# Fitting a helical minibinder to a Streptomyces DsbA family protein

A protein surface that mixes nonpolar and charged side chains poses a chemical problem: a binder must cover the greasy groups without burying charges that have no partner. On this DsbA family protein from Streptomyces, the site placed L119, I120 and A123 among acidic residues such as E64, D114 and D124 and the basic R46 and R116.

Target sequence: MSDSPTAGPVVLDVWCELECVDCHTALADLRALRARYGDRLDIRLRHFPLEKHRHAFAAAQAAEEALEQGQGWPYAEAVLARHTELAARGEPLLVEVARELRLDDEEFDTALIDGRHTLIVDADQAEGKAIGVTGTPTYVIDGERLDGGKSQEGLRERIEEIADRLLAGG

Starting binder: MRKKLRYMLFQKANKKLKKLVAVGDDEEKARKLADEMLAALYEEYLKYFSEEEAEEMIEIQRKQVETILKRRFRR

Here is the predicted structure of the unmutated complex.
């Protein structure tokens, strides 16, 4: 115990999609977790575009391109902050956010139409379904699935409890 | 035009690839099967694209497969 160094951060997977109001609401908790744990907690965006949300798949592809350019969460958060605008406008909003963040225009625009990120988005969705994700946001940490699509009450506290245990035991 | 054809071919191929890499239990088996499928897909892409373009398409998919497998099987 005392002599075994911890190799990497605790991983928190967040199954999410960018048109979802509940994922927007979750941003406050994610920011608090990031502030509390810093690099010791790796918060990963996992895509789960819901069929009822017309632009969620395109937004997931956009977020993957932003991630490749080093701005994954900043992009996802900016789109979520405008999720009702995404629902109304679709791709024009995705491009507008990319411009505001100064992403590489040519690469970003090409990524929305050439399919380069469809495998990751489809694979995240398939894995999510295989582990029982049915809505967003859904958190997975240390194998425990926490469903936040209806209520997020108590979920940050549970995540902190698990993260603290893993970081202490190591 | 050609980017749209690429998109359609990626979507068709990705339905099979994701099952191998996203839901399988065995990383070594998934990696081997994915490599075999990517080789077959390269030959399929050559029916529509130049060697250079087909190589670019496969490299995109190979990188994505690697990312997915890393995320699934390493913590």

The starting design met this surface mainly through helices 1 and 3. Each variant was made from the template, meaning the best design up to that point, and compared with it. All structures and binding effects here were computed, and none has been tested by experiment.

## 1. I60K

The predicted effect of I60K on binding was a reduction. In helix 3, I60 had rested against target R116, whereas lysine found no steady partner. Replacing a nonpolar contact with a positive charge near an arginine was a plausible cause.

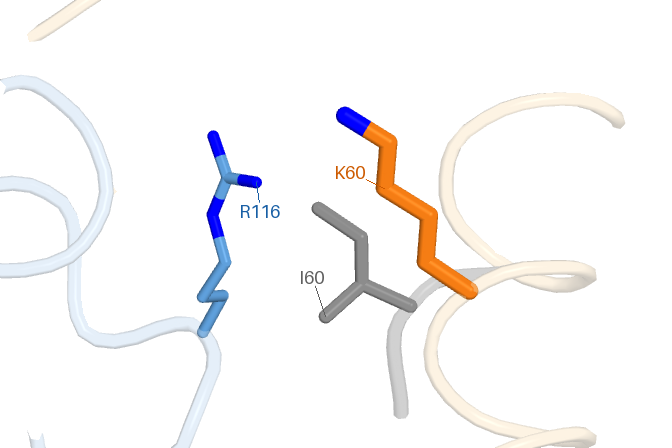
I60K near target R116, with the old side chain gray, the new one orange and target residues blue, as in all the close-ups. Here and below, any dashes link polar atoms that lie close in one sampled model; the text follows the consensus of the predictions, so the two can differ.

## 2. I68V

The binder bearing I68V was predicted to stick about as well as the template, which stayed unchanged. Valine, one carbon smaller, still reached target L119, I120 and A123 from helix 3, so this nonpolar patch seemed to accept either branched side chain.

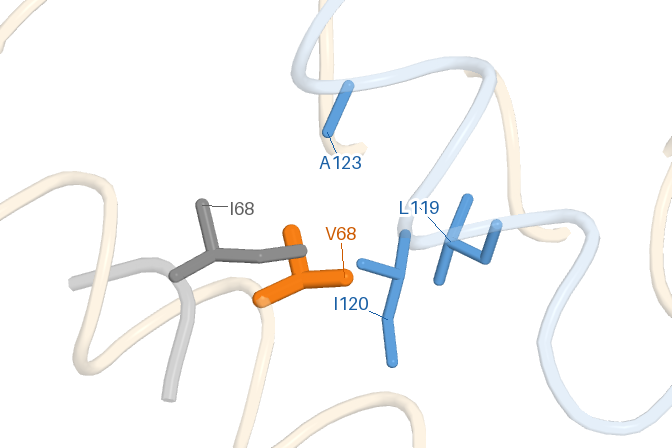
I68V with target L119, I120 and A123.

## 3. L17E and R75W

Relative to the template, L17E with R75W weakened the modeled association. Residue 17 in helix 1 touched target L119 before and after, while the binder's terminal residue 75 had no lasting contact in either form. A carboxylate against leucine was the likelier liability, though the mutations were not separated.

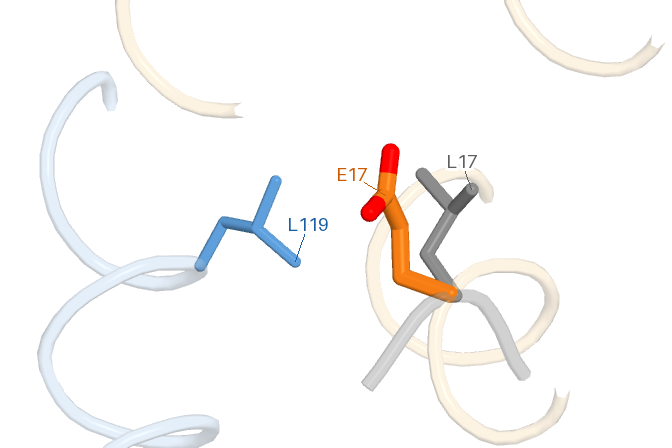
L17E with target L119.

## 4. R71K

Once R71K was made, the predicted interaction was undermined. In helix 3, R71 had formed a salt bridge with target E64. Lysine paired with target D124 instead and sat near the like charge of target R46, and the binder shifted. Charge alone seemed insufficient, suggesting a role for arginine's reach and broad guanidinium group.

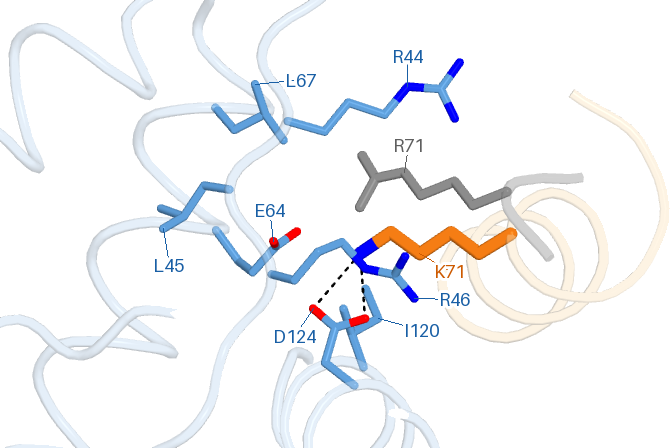
R71K among target R44, R46, E64 and D124.

## 5. K3E and R75N

The variant with K3E and R75N, set against the template, was a weaker predicted binder. Early in helix 1, K3 had hydrogen-bonded to target T110 and lain against target I113 and D114. Glutamate kept none of this, possibly repelled by the aspartate. The binder's residue 75 remained unengaged, which pointed to K3E without isolating it.

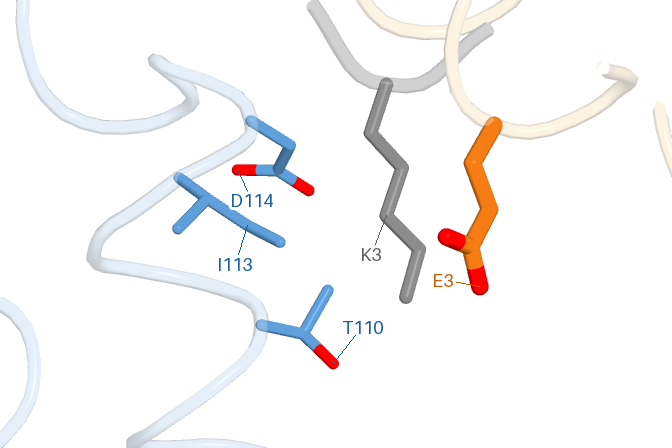
K3E with target T110, I113 and D114.

## 6. Q61Y and Q64Y

For the variant with Q61Y and Q64Y, predicted affinity fell sharply. In helix 3, Q61 had only grazed target L119, while Q64 lay on target L119 and I120. The tyrosine variant could not be placed reliably. The rings may have crowded the interface, but no contacts were available to confirm this.

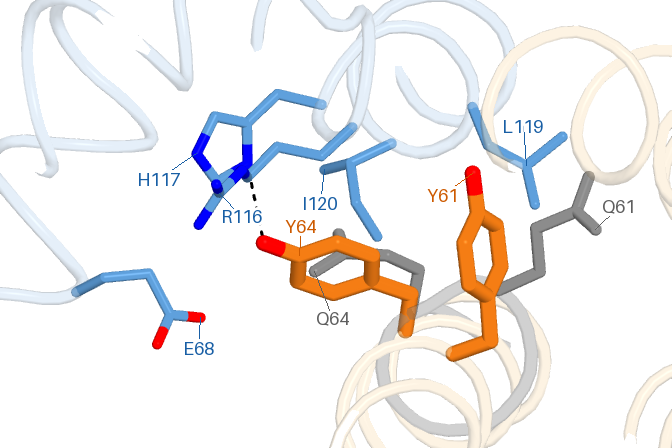
Q61Y and Q64Y near target R116, L119 and I120.

## 7. I68V and R74K

The computed effect of I68V with R74K on binding was neutral, and neither was kept. Valine again covered target L119, I120 and A123. The binder's R74 had merely brushed target R44, and losing that contact appeared to cost little.

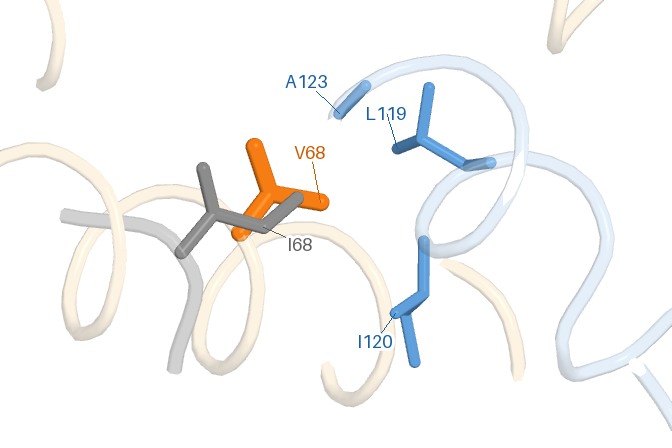
I68V beside target L119, I120 and A123.

## 8. N14L and Q64T

The binder bearing N14L and Q64T was expected to hold about as well as the template, which was retained. In helix 1, leucine replaced the hydrogen bond from N14 to target T118 with nonpolar contact and still touched target L119. Threonine preserved the contacts of binder Q64 with target L119 and I120. Both changes seemed tolerable, although opposing effects could have canceled.

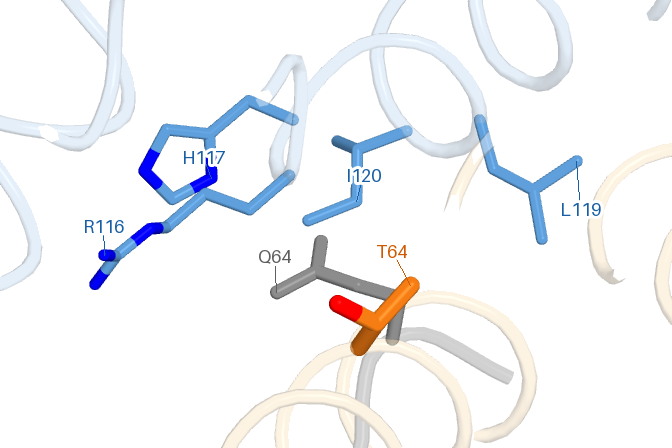
Q64T with target R116, H117, L119 and I120.

## 9. T67W and R75H

Relative to the template, T67W with R75H loosened the predicted association. Tryptophan in helix 3 touched target I120 as threonine had, and the binder's residue 75 still had no partner. The binder moved, however, and its K3 lost its packing on target T110 and I113. The bulky indole may have forced that shift.

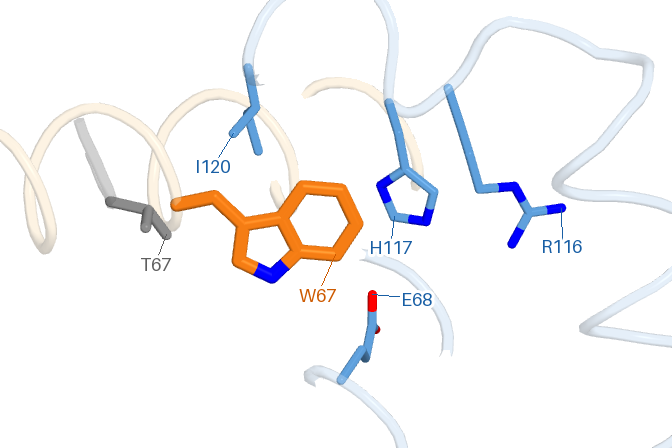
T67W with target E68, R116, H117 and I120.

## 10. K18M and R71W

Once K18M and R71W were made, the modeled interaction was weaker. Methionine in helix 1 settled onto target D122, A123 and A126, where lysine had made only glancing contact. Tryptophan leaned on target R44 but gave up the salt bridge to target E64, a loss that may have outweighed any gain from methionine.

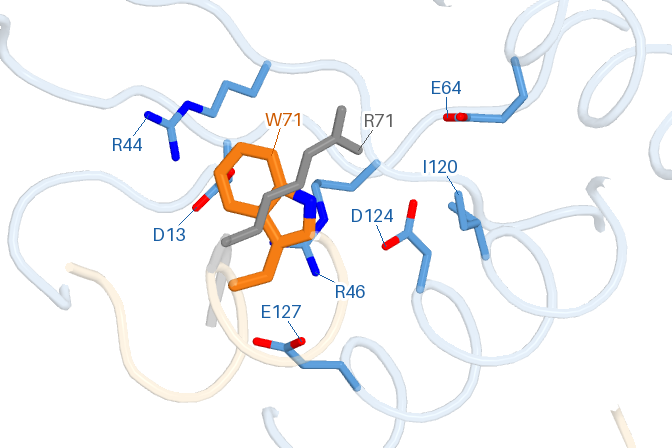
R71W among target R44, R46, E64 and D124.

## 11. N14R

The N14R variant, set against the template, was a roughly equivalent predicted binder and was not carried forward. Arginine formed a salt bridge with target D122 but lost the hydrogen bond to target T118 and the contact with target L119. The exchange appeared to be about even.

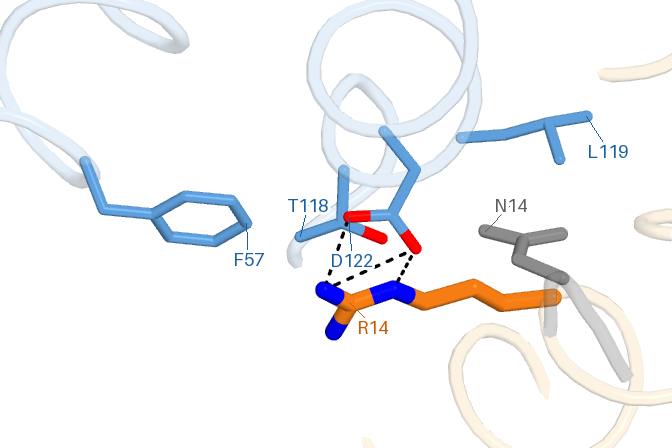
N14R with target T118, L119 and D122.

## 12. R6T and R72Y

For the variant with R6T and R72Y, computed affinity fell. In helix 1, R6 had formed a salt bridge with target D114, which threonine scarcely reached. In helix 3, tyrosine lost the contact that R72 had made with target E127. Each mutation removed a positive charge beside an acid, so either could have been responsible.

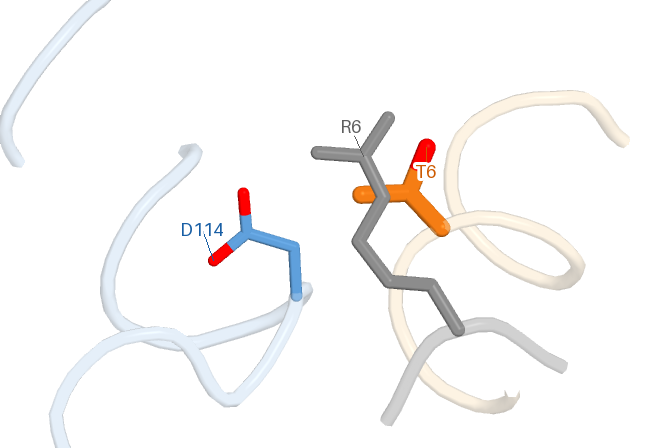
R6T with target D114.

## 13. Q64S and I68V

The predicted effect of Q64S with I68V on binding was an improvement, and this variant became the template. Serine stayed against target L119 and I120 and hydrogen-bonded to the backbone of target R116, while valine kept the contacts of isoleucine.

Since I68V alone had been neutral, the gain probably came from serine or from the combination. The new hydrogen bond was an incomplete explanation, because binder Q64 had also reached that backbone in weaker variants. Smaller side chains may have let helix 3 seat more comfortably.

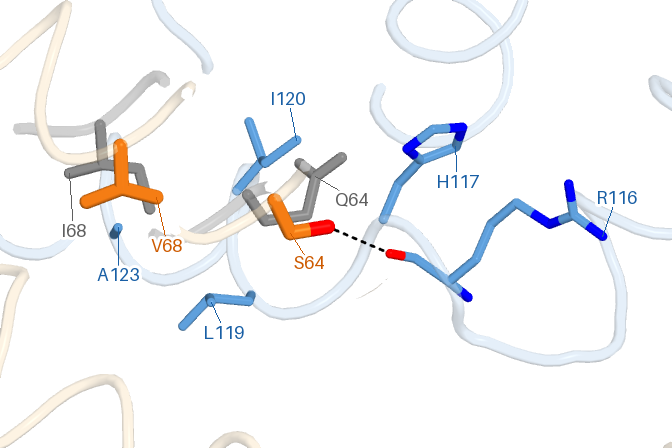
Q64S and I68V with target R116, L119, I120 and A123.

## 14. N14I and I60E

The binder bearing N14I and I60E was predicted to stick less well than the new template. Isoleucine touched target T118 and L119 without asparagine's hydrogen bond. Glutamate gained a salt bridge with target R116 but also approached the acidic target E68. Repulsion there, or a poor fit of the branched isoleucine, could have outweighed the new ion pair.

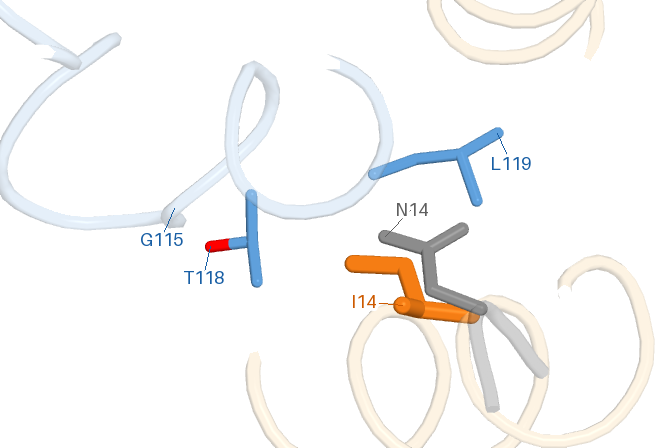
N14I with target G115, T118 and L119.

## 15. L17F

Relative to the template, L17F left the modeled association essentially unaltered, and leucine was retained. Phenylalanine lay against target L119 just as leucine had, so the larger ring apparently added nothing useful.

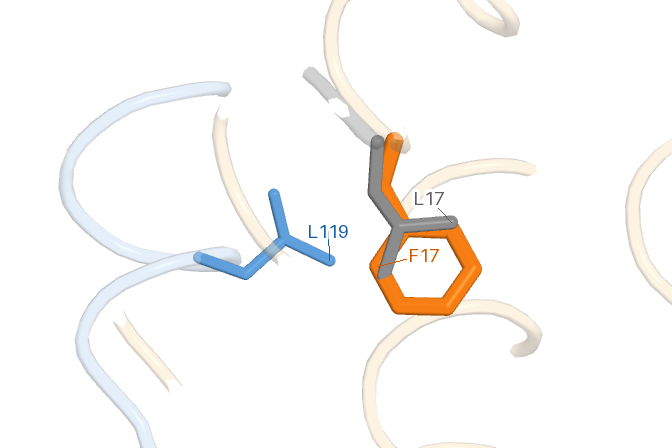
L17F with target L119.

## 16. I60D and R71S

Once I60D and R71S were made, the predicted interaction was severely undermined. In the template, binder I60 rested on target R116, and binder R71 bridged target E64 and D124. The variant had no dependable placement, so its contacts could not be read. Serine could not have supplied those salt bridges, but either mutation may have contributed.

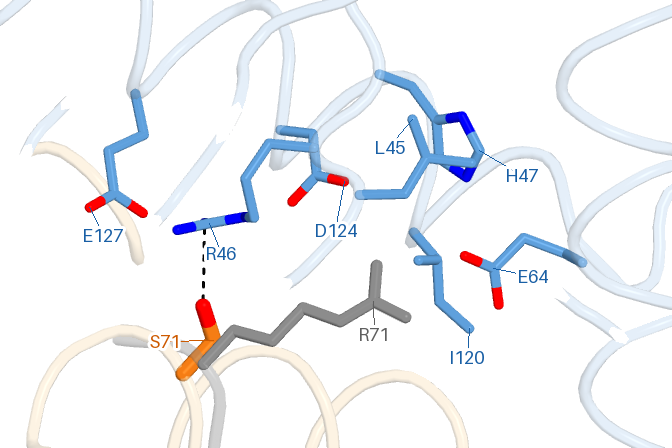
R71S among target R46, E64, D124 and E127.

## 17. N14A

The N14A variant, set against the template, was a stronger predicted binder and replaced it. Alanine gave up the hydrogen bond to target T118, yet its methyl group touched both target T118 and L119. Its small size and high helix propensity may have helped, since no variant with leucine, arginine or isoleucine here had gained. Binder S64 also lost its hydrogen bond to target R116, suggesting that this bond was dispensable.

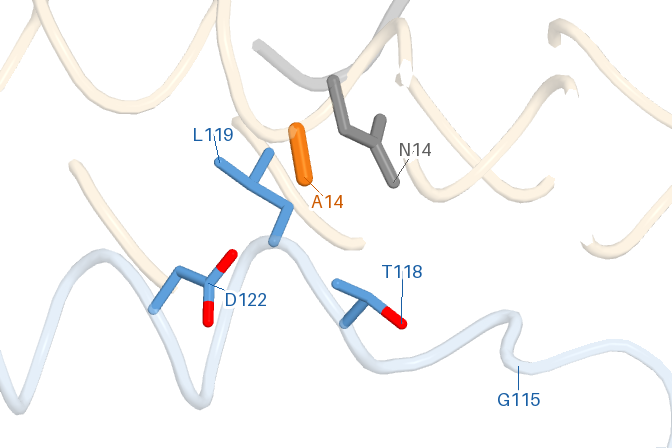
N14A with target G115, T118, L119 and D122.

## 18. Y7H and K18L

For the variant with Y7H and K18L, predicted affinity rose, and both were kept. In helix 1, histidine stayed on target D114 but lost tyrosine's contact with target G115. Leucine packed against target D122 and A123, which lysine had only skimmed. Better nonpolar coverage was a reasonable explanation, although neither mutation was tested alone.

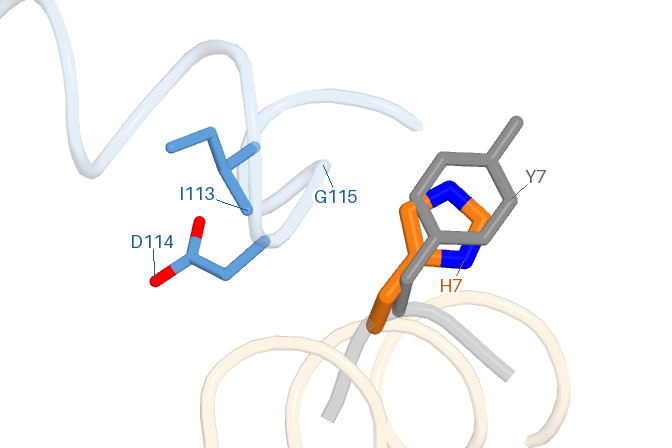
Y7H with target I113, D114 and G115.

## What the predictions favored

The best design overall carried Y7H, N14A, K18L, Q64S and I68V. Its predicted binding was far better than that of the start, and its interface was modeled with confidence.

Final binder: MRKKLRHMLFQKAAKKLLKLVAVGDDEEKARKLADEMLAALYEEYLKYFSEEEAEEMIEIQRKSVETVLKRRFRR

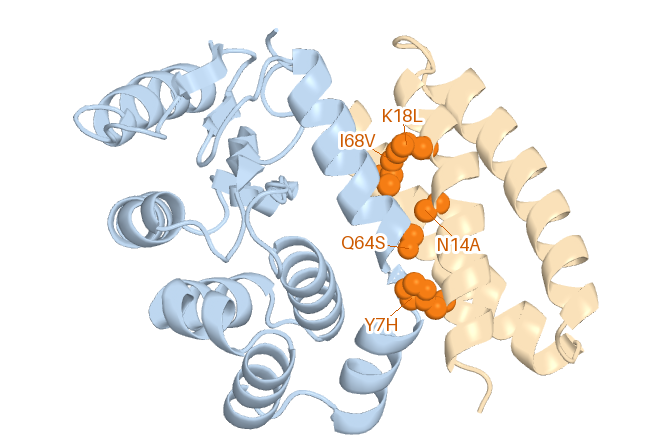
The final complex, with the target pale blue, the binder pale orange and side chains that differ from the start as orange spheres.

The predictions favored a compact, mostly nonpolar face over target T118, L119, I120 and A123. The binder supplied it with alanine at 14, leucine at 17 and 18, serine at 64, threonine at 67 and valine at 68. Phenylalanine was tolerated at 17, and isoleucine at 68.

Around that center, the models favored basic side chains facing the target's acids, most clearly binder R71 at target E64 and D124, where even lysine fell short. Binder K3 near target T110 and I113, R6 at target D114 and R72 at target E127 also seemed worth keeping, though they were changed only in pairs of mutations. Binder I60 was best left nonpolar against target R116.

The changes to avoid, by these predictions, were a charge at binder position 60, an acid at 3 or 17, and bulky aromatics at 61, 64, 67 or 71, with the caution that most of these came with a second mutation. A new salt bridge or hydrogen bond was not in itself a sign of better predicted binding.